# Nanobody substitutions against cyanophycinase

An exposed β-strand poses a mixed chemical problem: its backbone needs hydrogen-bond partners, its nonpolar side chains need cover, and its charges need compatible neighbours. This site, on a cyanophycinase from the Microgenomates group, combines such a strand with flanking loops. The binder is a 125-residue nanobody.

Target sequence: MNADIIIGESSGAMIVGEFRPTYQNNKTIVTKGLGILKDTIIEAHYTQRDNHQALRDEMKMSGVEYGIGIDNNTGIIIDTKTYPKKYDVVGSGLVELIKKS

Starting nanobody: QVQLQESGGGLVQPGGSLRLSCAASGLIFIIGTTGWFRQAPGKEREFVAMIRWRGGGTDYADSVKGRFTISRDNGKNTVYLQMDSLKPEDTAVYYCAATRVRLRGVYPDGLFFSWGQGTQVTVSS

A model of the two together, with the target as the first chain:
Amino acid sequence: MNADIIIGESSGAMIVGEFRPTYQNNKTIVTKGLGILKDTIIEAHYTQRDNHQALRDEMKMSGVEYGIGIDNNTGIIIDTKTYPKKYDVVGSGLVELIKKS
Amino acid sequence: QVQLQESGGGLVQPGGSLRLSCAASGLIFIIGTTGWFRQAPGKEREFVAMIRWRGGGTDYADSVKGRFTISRDNGKNTVYLQMDSLKPEDTAVYYCAATRVRLRGVYPDGLFFSWGQGTQVTVSS
């Protein structure tokens, strides 16, 4: 895929990664996403719902190399050929990029 | 729109110390991470140190760990790099850079949107 991707705050943004968080039976599990961003899981509402630990848990569950936390009203613009080395942030909030330790 | 200006470079003998400053102006509230990178002649630019603005925390390249200390003065919007026990291999142009992204464990220079003009550090006997 050669297109730039704008990733928003909703569950639609979370599906762009290789895995996504999914709520099932009152708990979060990881399921397969679209795989547009390989080796990545994305968590939305990052600051607003205090999803910091959730993202780390989801990274462990899925085994991905990268986690991205995205605040409300915030997106990223990515050329998939250069990810994660380069992307832009748009909107009013924060983005956190975490490499697996 | 963030503007960065480095200062504090110079010539120093091996074993000596220098303190670099990076003054930020403009829309500083969007800064997630400030970092120092360096580039020696004929070499690729390399990560040196970083400090996260919100939530705190620092990280360093292995080659400088224990000798360099990054710190931040919130009141002046200034980041410092204290460089102790300098070696000839630390000779380089040092650049301050800022990104909107809070970075943990990976510091690609392509995510840094604002860069200073650089300050020369020369370590020579």
């Amino acid at each position: 895929m050669n297109a730039d991707i704008i990733i928003g705050e909703s569950s639609g943004a979370m599906i762009v990664g290789e895995f996504r968080p999914t709520y099932q039976n009152n708990k979060t599990i990881v399921t397969k996403g679209l795989g547009i961003l390989k080796d990545t899981i994305i968590e939305a509402h990052y600051t607003q719902r205090d999803n910091h630990q959730a993202l780390r848990d989801e990274m462990k569950m899925s085994g991905v190399e990268y986690g991205i936390g995205i605040d409300n009203n915030t997106g990223i613009i990515i050329d998939t050929k250069t990810y994660p080395k380069k992307y832009d942030v748009v909107g009013s909030g924060l983005v956190e990029l975490i490499k697996k330790s | 729109q963030v503007q960065l200006q480095e200062s504090g470079g110079g010539l120093v003998q091996p074993g000596g110390s220098l303190r670099l400053s990076c003054a930020a102006s403009g829309l500083i509230f969007i800064i997630g991470t400030t970092g120092w990178f360096r580039q020696a002649p004929g070499k690729e630019r390399e990560f040196v140190a970083m400090i996260r603005w919100r939530g705190g925390g620092t990280d360093y390249a292995d080659s400088v760990k224990g000798r360099f200390t990054i710190s931040r003065d919130n009141g002046k919007n200034t980041v410092y790099l204290q460089m102790d026990s300098l070696k000839p291999e630390d000779t380089a142009v040092y650049y301050c850079a800022a990104t909107r992204v809070r970075l943990r464990g990976v510091y690609p220079d392509g995510l840094f949107f604002s860069w200073g003009q650089g300050t020369q550090v020369t370590v020579s006997s």

All structures here, and all gains, losses and neutral effects, are computational estimates rather than measurements. Numbering is sequential along each chain and follows no antibody scheme.

The binder's CDR3 initially runs along the target strand from Val95 to Lys99 and also meets the target loop from Lys85 to Tyr87. Each variant is made from, and compared with, the parent sequence, meaning the best design up to that point.

## L111F

Binder Leu111 rests against target Lys85, Lys86 and Tyr87 and shares a backbone hydrogen bond with Lys85. The L111F substitution seems to hurt predicted binding. The variant cannot be placed reliably, perhaps because a rigid ring fits poorly where leucine sits. The parent sequence stands.

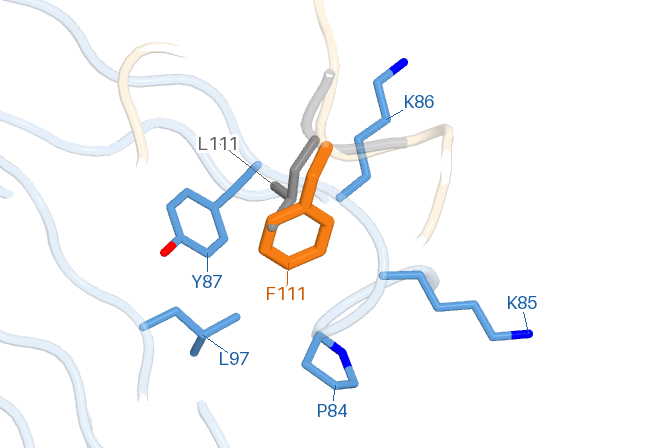
L111F beside target Pro84 to Tyr87 and Leu97, with the old side chain gray, the new one orange and target residues blue. Dashes in these pictures mark polar contacts in a single prediction; the text goes by what most predictions agree on, which may be fewer bonds.

## L111Y

Tyrosine replaces the same leucine against the target's Lys85 to Tyr87 loop. Should the binder carry L111Y, its predicted affinity falls sharply. Again no dependable binding mode emerges, so adding a hydroxyl evidently does not rescue the ring. Leucine stays.

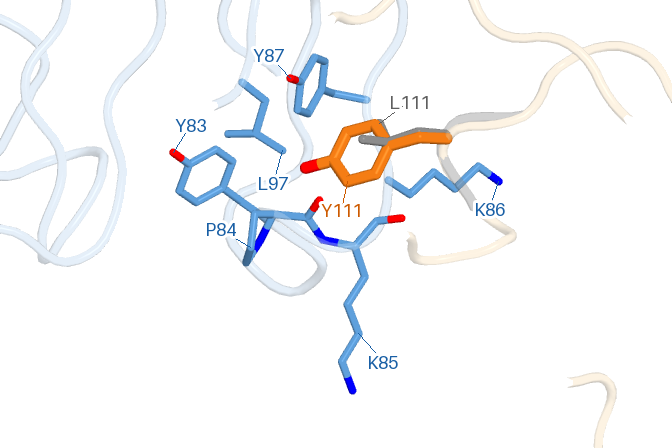
L111Y laid onto the parent pose, near target Tyr83 to Tyr87 and Leu97.

## R104T and G105R

Binder Arg104 pairs its backbone with target Leu97 and Lys99, touches Ile98 and forms a salt bridge with Glu96, but lies near the like-charged Arg56. Binder Gly105 only grazes target Lys99. Owing to R104T and G105R, the modelled complex strengthens, and this variant becomes the parent sequence.

Thr104 keeps the backbone pairing and Ile98 contact and hydrogen-bonds to target Glu96. Arg105 hydrogen-bonds to the target's Lys99 backbone and leans on Ser101. Relief of repulsion and the added contacts could both contribute, and the pair does not separate them.

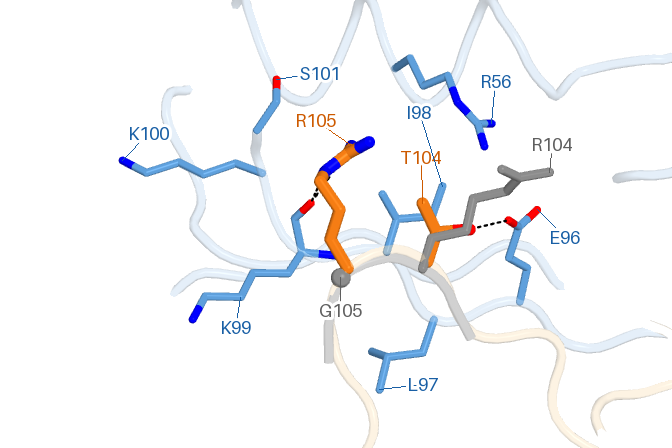
R104T and G105R with target Arg56 and Glu96 to Ser101.

## L103W and R105Q

Binder Leu103 lies against target Leu97, while Arg105 engages target Lys99 and Ser101. With L103W and R105Q, the prediction is a large regression, and the pair is dropped. The binder's placement becomes uncertain. Tryptophan may crowd the strand, or glutamine may lack arginine's reach.

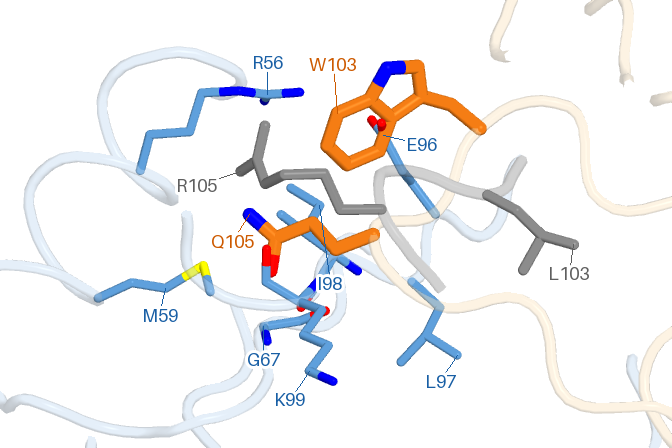
L103W and R105Q laid onto the parent pose, near target Arg56, Met59, Gly67 and Glu96 to Lys99.

## P108F

Binder Pro108 touches only target Lys85. The P108F substitution seems to help predicted binding, and it joins the parent sequence. Phe108 covers target Pro84 as well as Lys85, although binder Val101 loses contact with target Glu96. An aromatic face plausibly suits the nonpolar surface of a proline ring and a lysine's carbon chain.

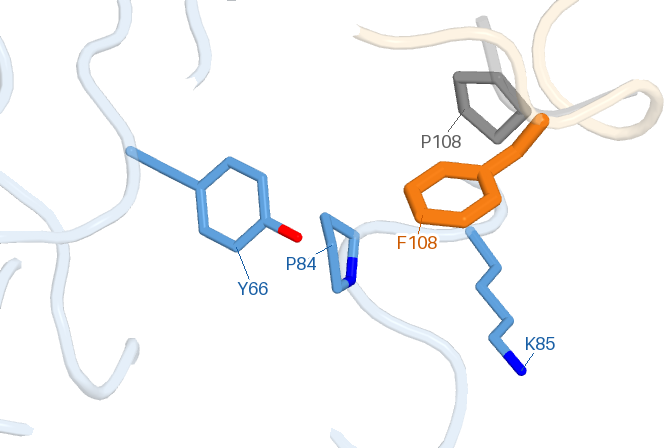
P108F with target Tyr66, Pro84 and Lys85.

## R102W and R105W

Binder Arg102 pairs its backbone with target Val95 and Leu97, touches Leu94 and forms a salt bridge with Glu96. Arg105 holds the target's Lys99 backbone and Ser101. Should the binder carry R102W and R105W, its expected affinity drops steeply, so both arginines stay. No reliable pose remains. Losing the salt bridge is one possible cause, and the bulk of either tryptophan is another.

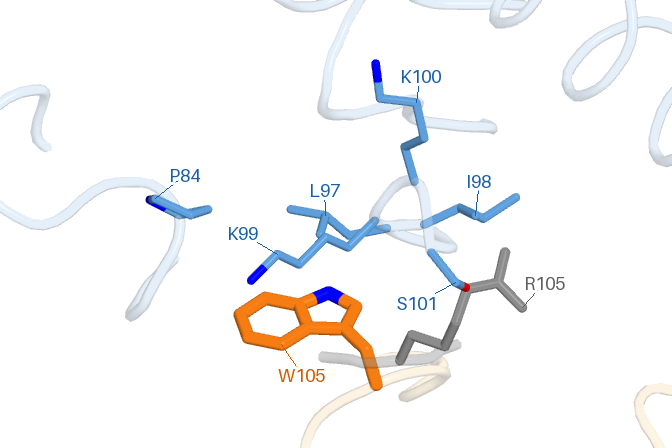
R105W near target Pro84 and Leu97 to Ser101.

## F108W and L111E

Binder Phe108 covers target Pro84 and Lys85, and Leu111 sits against target Lys85 to Tyr87. Owing to F108W and L111E, the modelled complex weakens greatly, and neither is kept. The binding mode is unresolved. Despite the nearby lysines, glutamate may be a poor replacement for nonpolar packing, though the larger ring at 108 could also be responsible.

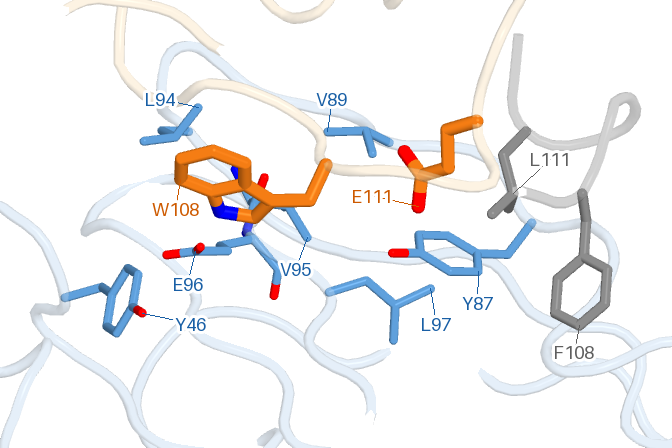
F108W and L111E laid onto the parent pose, with target Tyr46, Tyr87, Val89 and Leu94 to Leu97.

## G57S

Binder Gly57, in CDR2, has no lasting contact with the target. For G57S, the prediction is essentially no change, and the parent sequence stands. Serine also stays clear of the target, which probably explains the indifference. Binder Val101 regains target Glu96 without evident benefit.

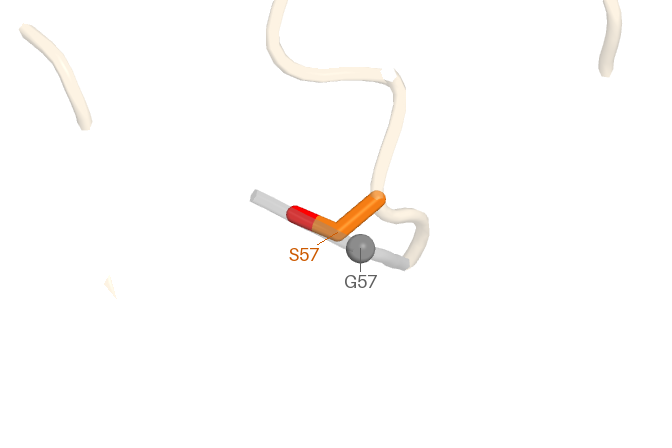
G57S, with no target residue close enough to draw.

## L111I

Binder Leu111, against target Lys85 to Tyr87, becomes its isomer. The L111I substitution seems to hurt predicted binding badly and is discarded. The variant has no trustworthy pose. Isoleucine is just as large and about as nonpolar but branches closer to the backbone, suggesting that shape matters here.

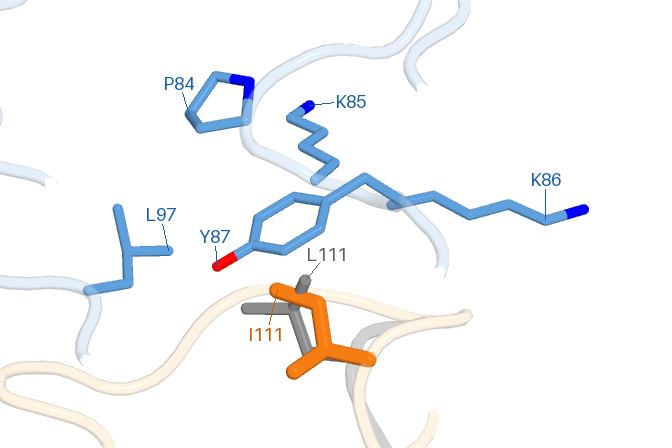
L111I laid onto the parent pose, near target Pro84 to Tyr87 and Leu97.

## R105P

Binder Arg105 hydrogen-bonds to the target's Lys99 backbone and touches Ser101. Should the binder carry R105P, its predicted affinity falls a long way, so arginine remains. Pro105 merely rests on target Lys99, and a new contact between binder Phe108 and target Leu97 does not compensate. Proline cannot donate a hydrogen bond and may also constrain the loop unfavorably.

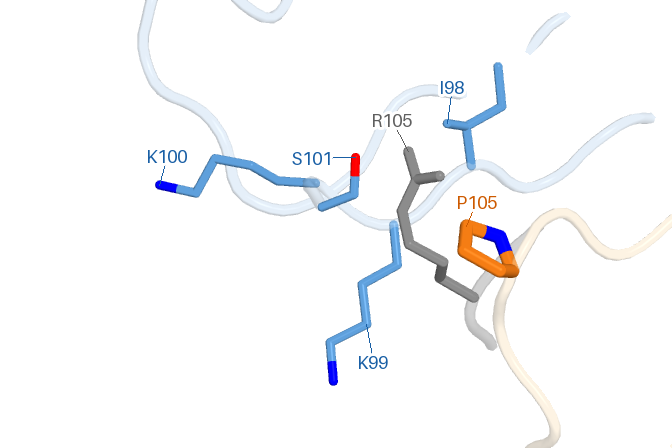
R105P with target Ile98 to Ser101.

## R100K and L111Y

Binder Arg100 lies on target Val89 and hydrogen-bonds to the backbone of Gly91 and Gly93. Leu111 meets target Lys85 to Tyr87. Owing to R100K and L111Y, the computed complex is much weaker, and the pair is dropped.

Lys100 keeps Val89 but loses both glycine bonds. Tyr111 retains leucine's partners, adds target Pro84 and Leu97, and hydrogen-bonds to the Pro84 backbone, so extra contacts do not guarantee improvement. Since L111Y already fares badly alone, the cost of lysine is unclear.

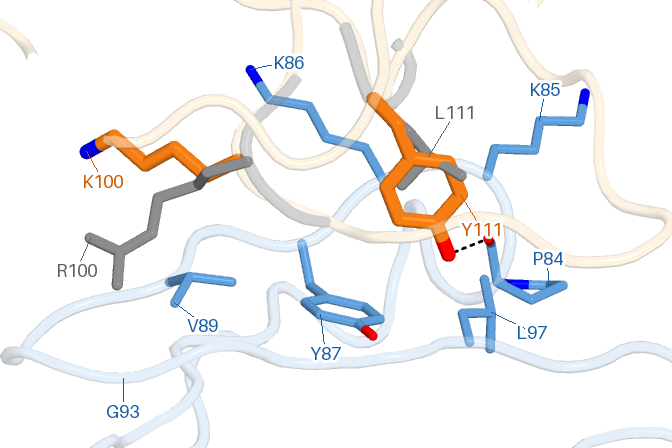
R100K and L111Y with target Pro84 to Tyr87, Val89, Gly93 and Leu97.

## G32A and T99S

Neither binder Gly32, in CDR1, nor binder Thr99, in CDR3, consistently touches the target. With G32A and T99S, the prediction is an improvement, and both enter the parent sequence.

The new residues make no steady contact either. However, binder Val101 picks up target Glu96 and Leu97, and binder Arg102 gains a hydrogen bond to target His52. The pair may act indirectly by adjusting how CDR3 sits, but neither can be credited alone.

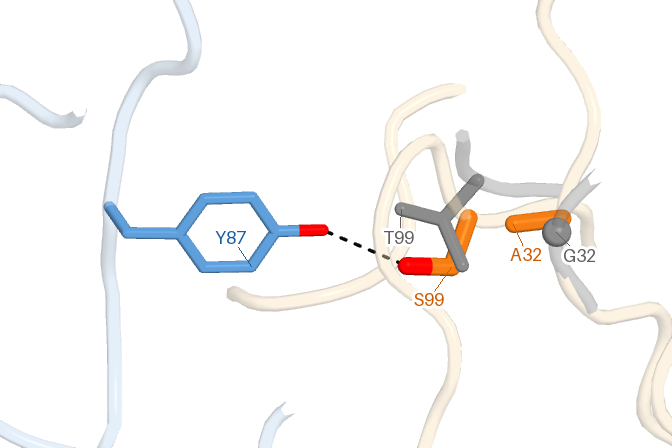
G32A and T99S with target Tyr87.

## T104E

Binder Thr104 hydrogen-bonds to target Glu96, touches Ile98 and pairs its backbone with Leu97 and Lys99. The T104E substitution seems to do little to predicted binding, so threonine stays. Glu104 preserves the backbone pairing and Ile98 contact and forms a salt bridge with target Arg56, but sits near the like-charged Glu96. This mirrors the original arginine's situation, and attraction and repulsion may roughly cancel.

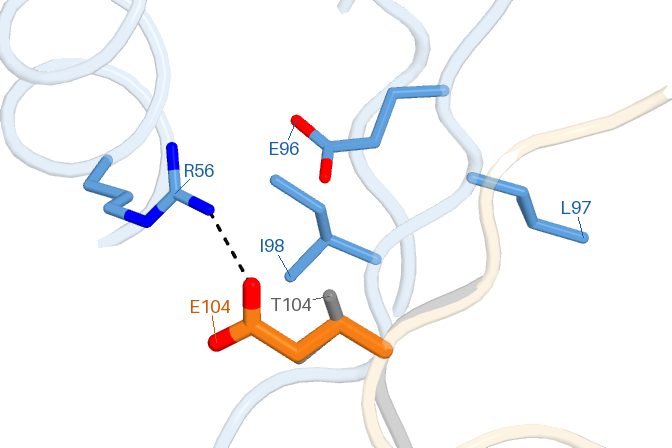
T104E with target Arg56 and Glu96 to Ile98.

## T34V and F113A

Binder Thr34, in CDR1, and Phe113, in CDR3, lack persistent target contacts. Should the binder carry T34V and F113A, its expected affinity holds about steady, and the parent sequence is retained. Both positions stay off the interface. Binder Val106 gains target Tyr66 while Val101 loses target Leu97, possibly an even trade.

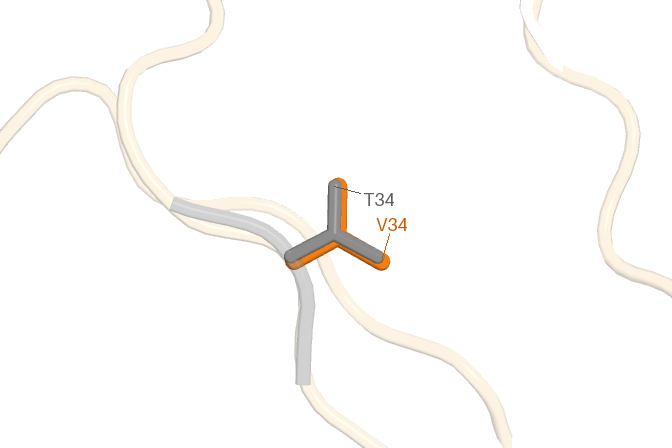
T34V, with no target residue close enough to draw.

## V106F and F108I

Binder Val106 rests on target Leu97 and Lys99, and Phe108 on target Pro84 and Lys85. Owing to V106F and F108I, the modelled complex weakens markedly, and neither is kept.

Phe106 additionally reaches target Tyr66 and Pro84, but Ile108 loses steady contact. Binder Arg100 also loses its bond to target Gly93, and Val101 loses target Glu96 and Leu97. Either substitution may shift the loop, with losses spreading along the strand.

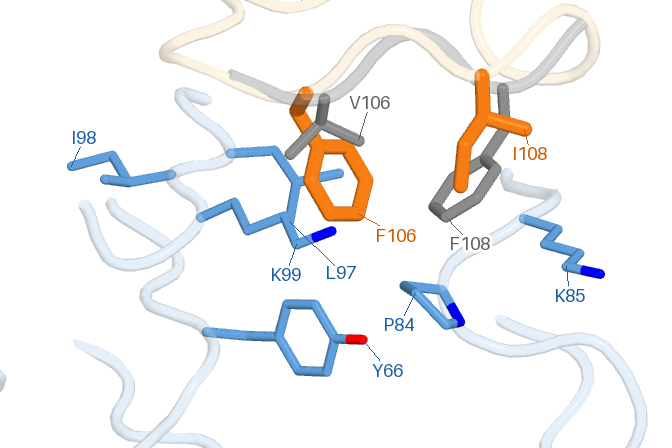
V106F and F108I with target Tyr66, Pro84, Lys85 and Leu97 to Lys99.

## D109E and F113A

Binder Asp109 and Phe113 lie in CDR3 without regularly touching the target. For D109E and F113A, the prediction is no appreciable change, and the parent sequence stands. The replacements make no lasting contact either, which fits the neutral result.

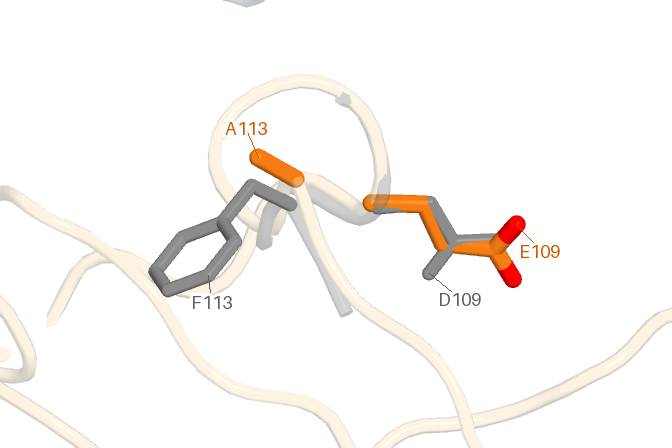
D109E and F113A, with no target residue close enough to draw.

## The resulting design

The best design carries G32A, T99S, R104T, G105R and P108F. It is predicted to bind far better than the start, with moderate confidence in the modelled interface.

Final nanobody: QVQLQESGGGLVQPGGSLRLSCAASGLIFIIATTGWFRQAPGKEREFVAMIRWRGGGTDYADSVKGRFTISRDNGKNTVYLQMDSLKPEDTAVYYCAASRVRLTRVYFDGLFFSWGQGTQVTVSS

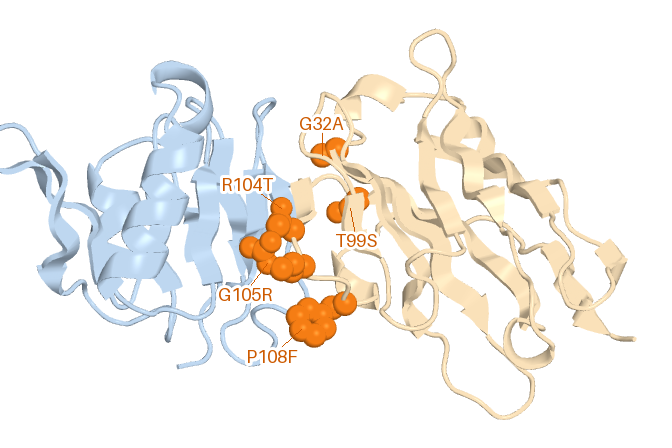
The final complex, with the target pale blue, the binder pale orange and side chains that differ from the start as orange spheres.

## What this target wants

The predictions favor a CDR3 that pairs with the target's Val95 to Lys99 strand through the backbone of binder positions 102 and 104. Nonpolar Val101, Leu103 and Val106 cover that strand. Binder Arg100 reaches the target's glycine loop, Arg102 meets target Glu96 and His52, and Arg105 holds the target's Lys99 backbone. At binder position 104, between opposite target charges, threonine serves well and glutamate does about equally.

Against the target's Pro84 to Tyr87 loop, the models prefer phenylalanine at binder position 108 and specifically leucine at 111. Away from direct contact, they favor Ala32 and Ser99 together. They argue against aromatic residues or isoleucine at 111 and proline at 105. Large rings at 102, 103, 105 and 106 also look risky, although that evidence comes only from paired substitutions.